Binder design against a PqqD family chaperone

The target was the PqqD family peptide modification chaperone from Paenibacillus macerans.

Target sequence: MSNICKKIKSPCHKVQDDLYLVLSPVGNMVALNESLYFIWDNCNGRKSSHDMAVKLYDLCTNKHEININQMESDIDDAIVSLLEDQLIVRV

Starting minibinder sequence: SFERRAKNYKKILEELTPVYEKLKKANGEENELIKEIKEKLEKFKSVLDEFTEVAKKAKDSKEAEKLADKLNKELQTIAFEIVDVIKELRKQNQ

Folding the sequences together gives this model.
């Protein structure tokens, strides 16, 4: 499934590894783990879930341990969550 | 909706609590910044309890909606203050 989304520019504070607080302009504050933060930050209005899966795959040192189709599915789930929290919009 | 925001704030409290416990263990309960984080977390929880109840009424009452807006902004402020104190504590430990 191709989900092309753009992040809503939002203040973001890293609390520690694997924990970010993001405040959308509509006043929705959300805790993101590292994976959700990465996906949110990479929603630039031009990348699909597949494009982001490929980028994550290329960044991993343990590529042979990773199922890219599962990664794409996980990214699709993340996009649903980020849309529900109004941190991204579909383009 | 304010009810979804309440759910998100509950998750934030759940995530910040172990951060506080780890910092307390490393720095001691008598550390002034640890005390400040504790006080702000307690305040966050108190305001969140009120926000949770008011959020249920916000669809049906303009007065509840206004109070929910106020509490929402207060929760945001407290959350960012907690993060600022955490960063200050870590900076002192360097």
């Amino acid at each position: 499934m191709s989900n092309i989304c753009k992040k809503i520019k939002s203040p973001c504070h890293k609390v520690q590894d694997d924990l970010y607080l993001v405040l959308s302009p509509v006043g929705n504050m959300v805790a993101l783990n590292e994976s959700l933060y990465f996906i949110w930050d990479n929603c630039n209005g031009r990348k699909s879930s597949h494009d982001m899966a490929v980028k994550l795959y290329d960044l991993c040192t343990n590529k042979h341990e990773i199922n890219i189709n599962q990664m794409e599915s996980d990214i699709d789930d993340a996009i649903v969550s980020l849309l529900e929290d109004q941190l991204i919009v579909r383009v | 909706s304010f009810e979804r925001r309440a759910k998100n704030y509950k998750k934030i409290l759940e995530e910040l609590t172990p951060v506080y416990e780890k910092l307390k263990k490393a720095n001691g309960e008598e550390n002034e910044l640890i005390k400040e984080i504790k006080e702000k977390l307690e305040k966050f929880k108190s305001v969140l309890d009120e926000f949770t109840e008011v959020a249920k009424k916000a669809k049906d009452s303009k007065e509840a909606e206004k109070l929910a807006d106020k509490l929402n902004k207060e929760l945001q402020t407290i959350a960012f203050e907690i993060v600022d104190v955490i960063k200050e504590l870590r900076k002192q430990n360097q």

All structures and effects were computed rather than measured, with each effect based on how a structure prediction model rated the interface.

The first variant, R4I+R5K+A79I, sharply lowered predicted affinity relative to the starting design. Binder Arg4 had formed salt bridges with target Glu84 and Asp85, Arg5 had hydrogen-bonded to the backbone of target Val26, and Ala79 had rested against target Met29. The variant could not be placed reliably. Isoleucine cannot form salt bridges, which may explain part of the loss.

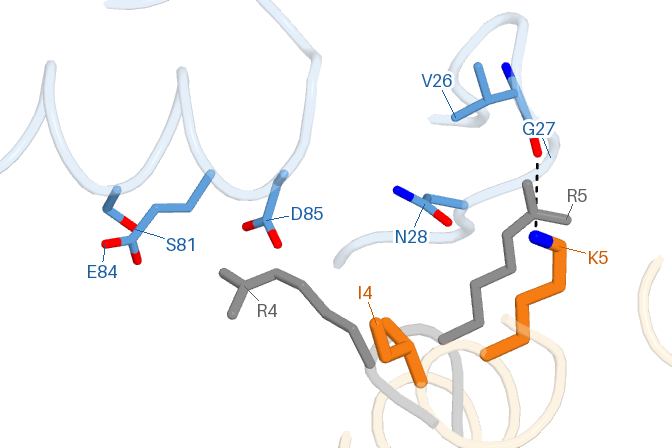
R5K and R4I near target Val26, Glu84 and Asp85, with old side chains gray, new ones orange and target residues blue. In every panel, a dashed line is a polar contact in that particular model; the description keeps to bonds found in a majority of the models.

Y9W+I12L+A79K had a strongly negative predicted effect. All three original binder residues had touched target Met29, and Ile12 had also reached target Leu21, Val30 and Ala31. No dependable binding geometry emerged, perhaps because this nonpolar patch accommodated the new shapes or the added charge poorly.

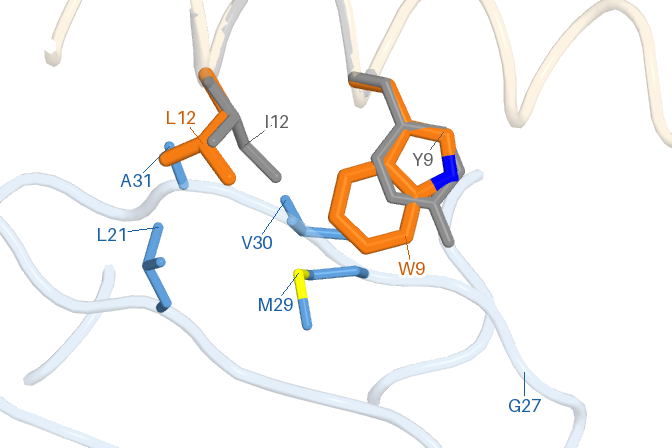
I12L and Y9W, overlaid on the earlier pose, near target Leu21, Met29, Val30 and Ala31.

With N8H+Y9G, predicted affinity fell steeply. Binder His8 kept the hydrogen bond to target Asp85 and added contact with Val30, but Gly9 lost the tyrosine's contact with target Met29. Binder Ile12 also came away from target Leu21, Val30 and Ala31. Glycine tends to destabilize helices and may have loosened this stretch of the first helix.

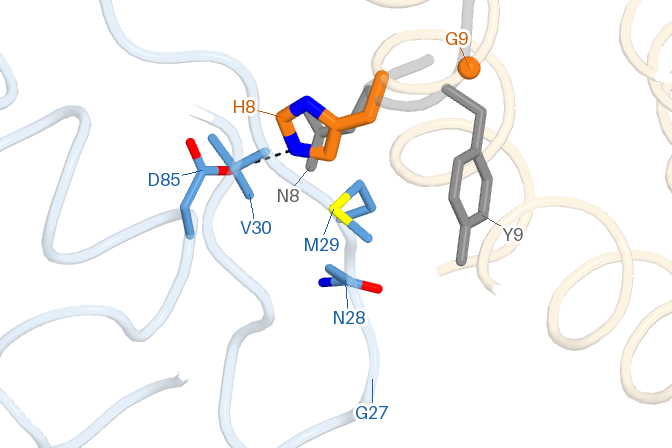
N8H and Y9G beside target Met29, Val30 and Asp85.

R4K+N8Q+E15Y brought a large fall in predicted affinity. Binder Arg4 and Asn8 had both engaged target Asp85, while Glu15 had lain against target Leu19. The new arrangement was uncertain. Lysine and glutamine preserve charge and polarity but change reach, which could have disturbed the polar pairings.

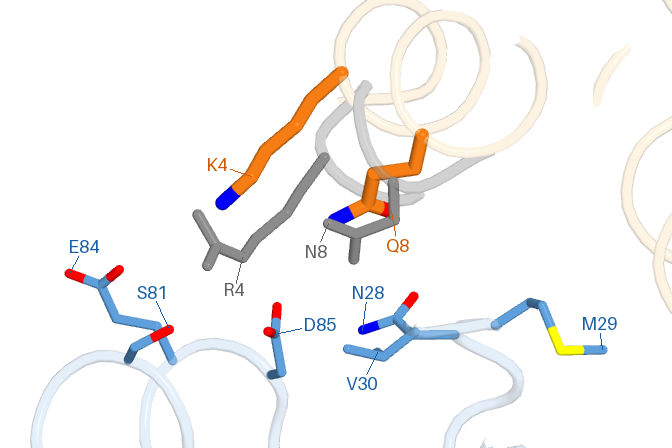
N8Q and R4K near target Glu84 and Asp85.

For R5K+F80Y+R90L, the predicted effect was negative. Binder Lys5 hydrogen-bonded to target Asn28 instead of Val26, and Tyr80 retained the ring's contacts with target His13, Leu23 and Met29. The clearest loss was at binder position 90, where leucine could not replace arginine's hydrogen bonds to target Gln16 and the Val15 backbone.

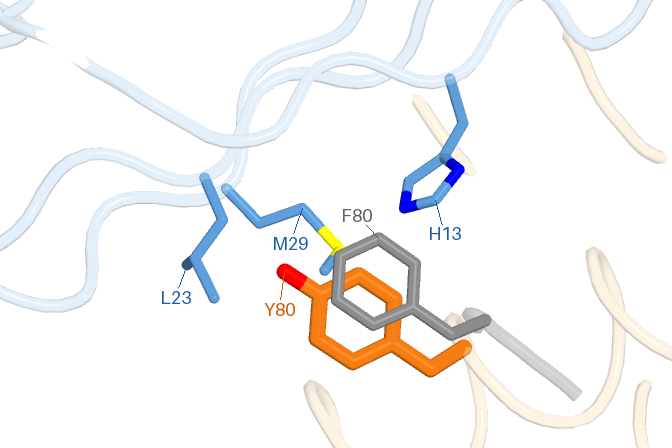
F80Y beside target His13, Leu23 and Met29.

Predicted affinity dropped sharply with F80M+R90L. Binder Met80 touched target His13 and Met29 but not Leu23, and the hydrogen bonds of binder Arg90 disappeared again. A new contact between binder Ile86 and target Val15 apparently did not compensate. Sharing R90L with the previous variant made that mutation a suspect, though neither variant isolated it.

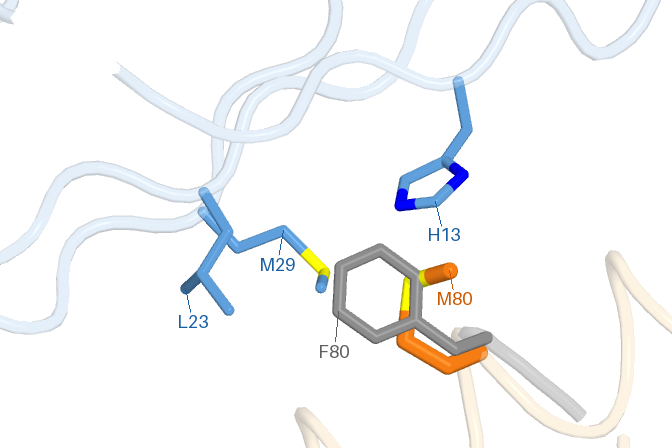
F80M with target His13, Leu23 and Met29.

I12V+K87F+R90Q lowered predicted affinity. The shorter binder Val12 kept target Leu21 and Met29 but lost Val30 and Ala31. Binder Phe87 found no stable partner, and Gln90 only grazed target Val15, suggesting that even a polar side chain needed arginine's reach or charge there.

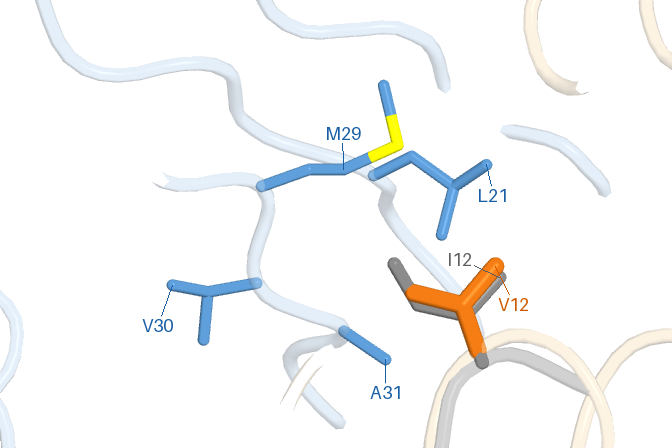
I12V among target Leu21, Met29, Val30 and Ala31.

Y9N+K87H raised predicted affinity and replaced the starting design as the running best. Binder Lys87 had only brushed the target, whereas His87 hydrogen-bonded to the backbone of target Lys14 and packed against Val15. Binder Asn9 retained little contact with target Met29, and binder Ile12 lost target Val30 and Ala31 while keeping Leu21. The histidine plausibly outweighed these losses, although the mutations were not tested separately.

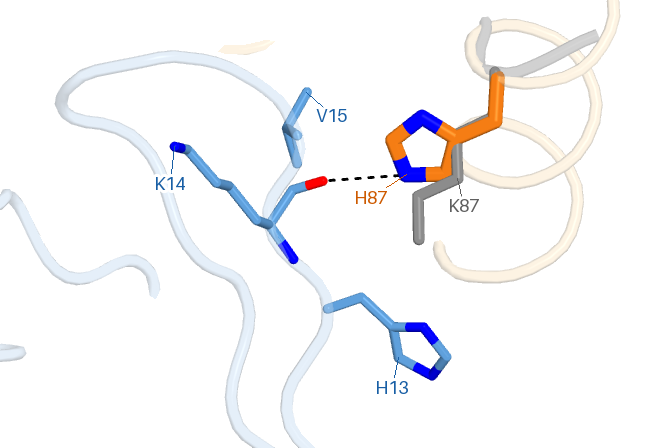
K87H beside target His13, Lys14 and Val15.

On this new background, E15V+A79S+I86T had a large negative predicted effect. Binder Val15 kept target Leu19 and added Ala31, while Thr86 stayed at the margin. Binder Ser79, however, largely lost target Met29, and binder Ile12 traded target Leu21 for Ala31. Poorer packing around target Leu21 and Met29 may have outweighed the gains.

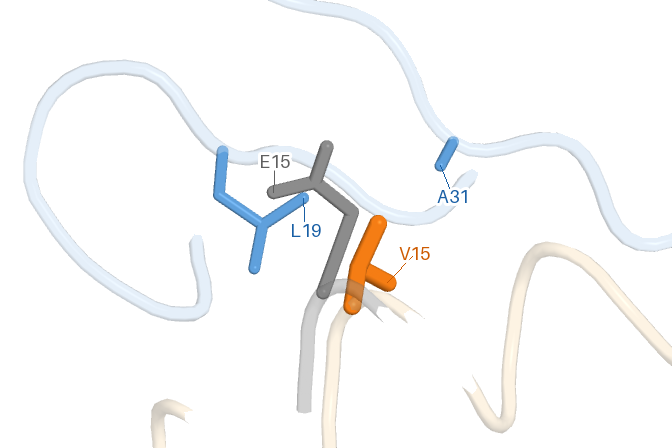
E15V near target Leu19 and Ala31.

L75M left predicted affinity essentially unchanged and was not kept. Leucine and methionine at this binder position both merely skimmed target Met29, consistent with a minor role in the interface.

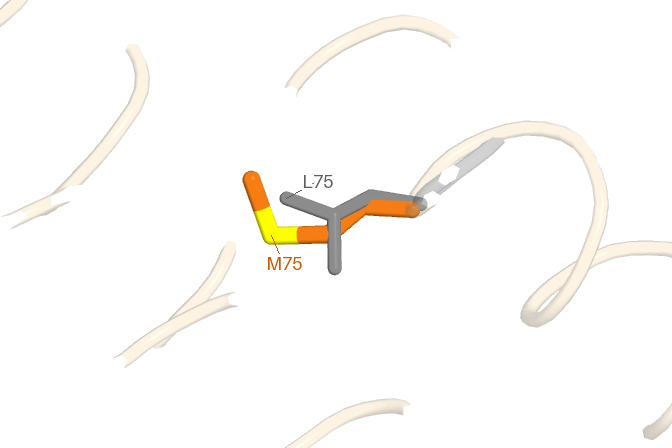
L75M, with no target residue close enough to be drawn.

The predicted effect of R5T was neutral, so the running best stood. Binder Arg5 had hydrogen-bonded to target Asn28 and the Val26 backbone, while Thr5 scarcely reached the target. Those bonds apparently contributed little, as often happens where water competes for polar groups.

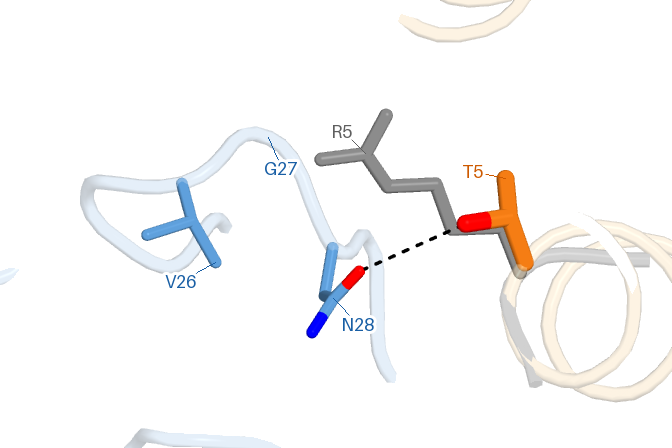
R5T beside target Val26, Gly27 and Asn28.

With R4E+I12H+V83T, predicted affinity fell far below the running best. No trustworthy complex was obtained, so only the old contacts offered clues. The mutations put a negative charge where the binder had faced target Glu84 and Asp85, and polar groups where it had met target Leu21, Met29 and Val15.

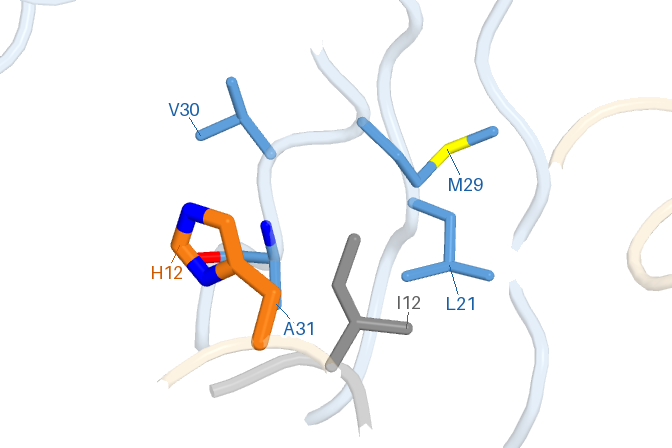
I12H near target Leu21, Met29, Val30 and Ala31.

L16Q+V83L greatly reduced predicted affinity. Binder Leu16 and Val83 had converged on target Val15 from the first and third helices. Making one polar and the other larger may have spoiled that fit, but the variant's placement was too uncertain to tell.

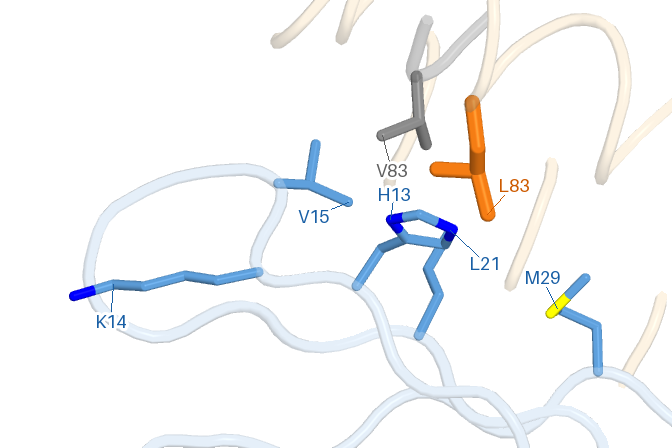
V83L near target His13, Val15 and Leu21.

For E15M+V83I, the predicted effect was strongly negative. Binder Met15 still touched target Leu19, and Ile83 added target His13 and Leu21 to its contact with Val15. The contacts did not explain the result: touching more residues need not mean fitting better.

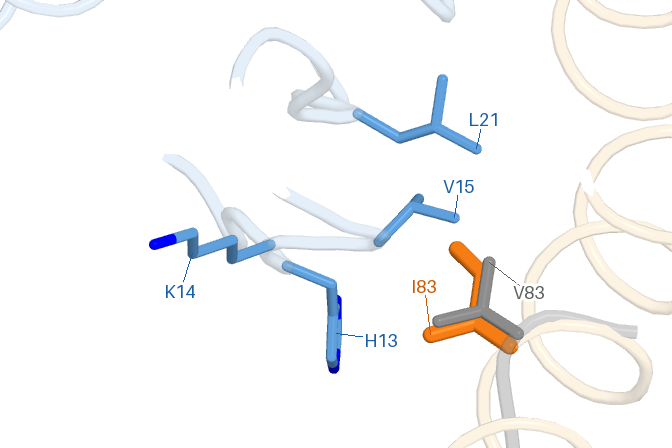
V83I among target His13, Val15 and Leu21.

Predicted affinity rose with Q76N, which joined the running best. Binder Asn76 gave up glutamine's hydrogen bond to the target Gly27 backbone but lay against both Leu23 and Met29. Binder Val19, Phe80 and Val83 gained contacts with target Val15, Pro11 and His13, respectively. Shortening the side chain by one carbon may have let the helices settle more snugly.

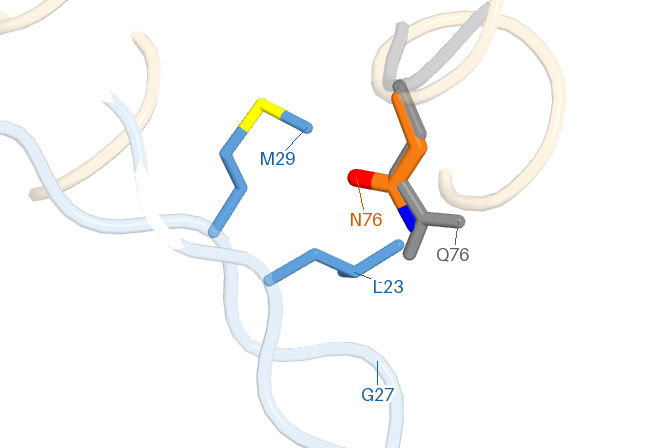
Q76N beside target Leu23, Gly27 and Met29.

R4F caused a steep fall in predicted affinity. Binder Phe4 touched target Asn28, Glu84 and Asp85, but both salt bridges were gone, as was the hydrogen bond from binder Asn8 to target Asp85. This single mutation gave the clearest evidence that the acidic pair favored arginine's charged tip over nonpolar bulk.

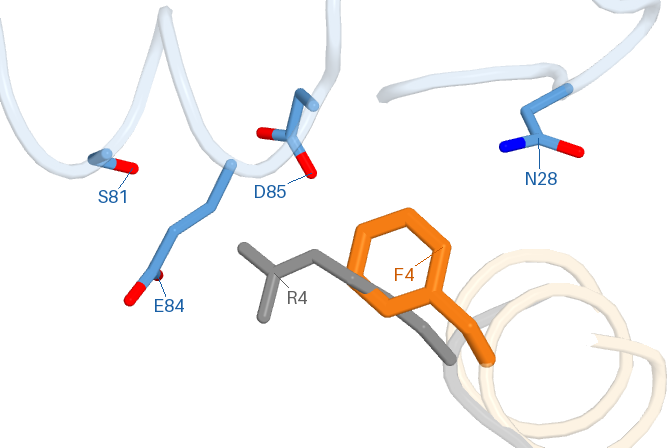
R4F near target Asn28, Glu84 and Asp85.

R5V+T52K+F80L had a positive predicted effect, and all three mutations were carried forward. Binder Val5 lost arginine's hydrogen bonds, position 52 remained off the interface, and Leu80 kept only target His13 and Met29 among the ring's partners. Meanwhile, binder Asn72 gained a hydrogen bond to target Asn28, Asn76 gained one to the target Gly27 backbone, and His87 settled against target Val15. The smaller leucine may have let the third helix reseat, but no mutation could be credited alone.

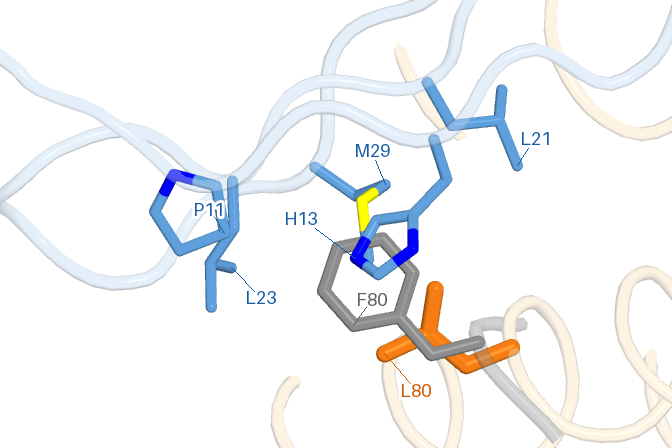
F80L among target Pro11, His13, Leu21, Leu23 and Met29.

With V83N, predicted affinity held roughly steady, and the mutation was not adopted. Binder Asn83 touched target Val15 as valine had, although binder His87 lost its packing there. A compact polar side chain thus seemed tolerable at position 83.

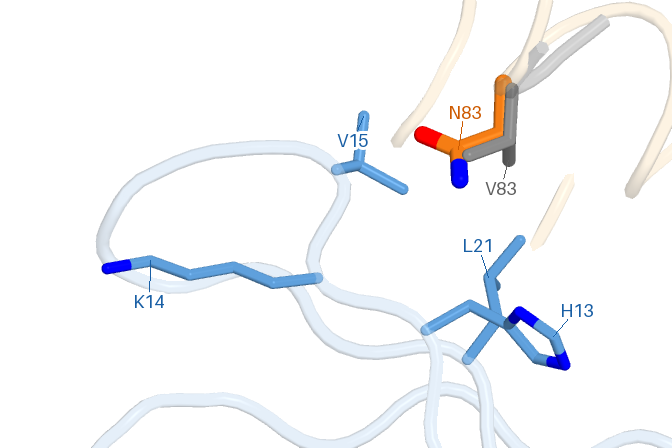
V83N beside target His13, Val15 and Leu21.

V5A+N8H+N76F sharply lowered predicted affinity. Binder Ala5 remained peripheral, and His8 kept the bond to target Asp85 while adding Val30. Binder Phe76 lay against target Leu23 and Met29 but lost the hydrogen bond to Gly27, and binder Ile12 separated from target Leu21. That separation had also occurred in the earlier variant containing N8H, hinting that histidine displaced the first helix.

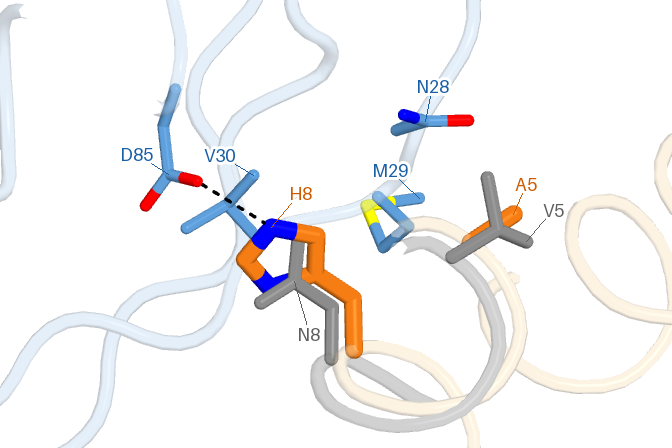
N8H and V5A near target Asn28, Val30 and Asp85.

The overall best design carried R5V+Y9N+T52K+Q76N+F80L+K87H. Its interface was modelled with confidence, and its predicted affinity was far above that of the start.

Final sequence: SFERVAKNNKKILEELTPVYEKLKKANGEENELIKEIKEKLEKFKSVLDEFKEVAKKAKDSKEAEKLADKLNKELNTIALEIVDVIHELRKQNQ

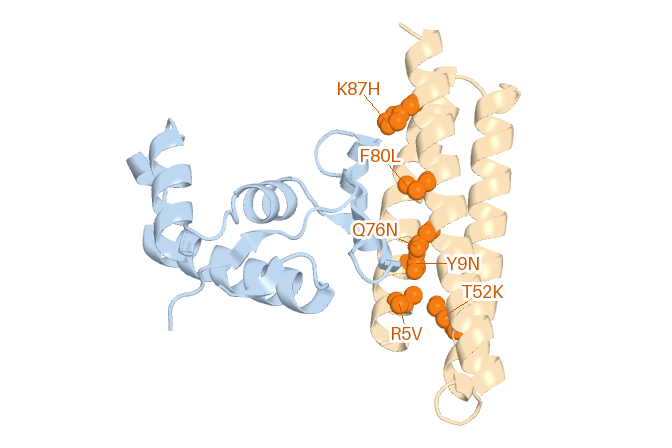
The final complex, with the target pale blue, the binder pale orange and side chains that differ from the start as orange spheres.

The predictions favored a binder whose first and third helices combined nonpolar packing with polar anchors. On the first helix, that meant arginine at position 4 for target Glu84 and Asp85, supported by Asn8. It also meant aliphatic side chains, with Ile12 against target Leu21 and Met29 and Leu16 against target Val15, while Glu15 rested on target Leu19. On the third helix, the favored design used the short amides of Asn72 and Asn76 to bond to the target Gly27 backbone, Leu80 to cover target His13 and Met29, and a compact residue at position 83. Binder His87 and Arg90 supplied hydrogen bonds along the target strand from Lys14 to Gln16.

Binder positions 5 and 75 tolerated the single substitutions tried, and position 9 did not need an aromatic ring. The predictions most directly disfavored removing the charge of binder Arg4. On the less certain evidence of combined mutations, they also disfavored replacing binder Asn8, Ala79 or Arg90, enlarging Val83, or pulling Ile12 away from target Leu21.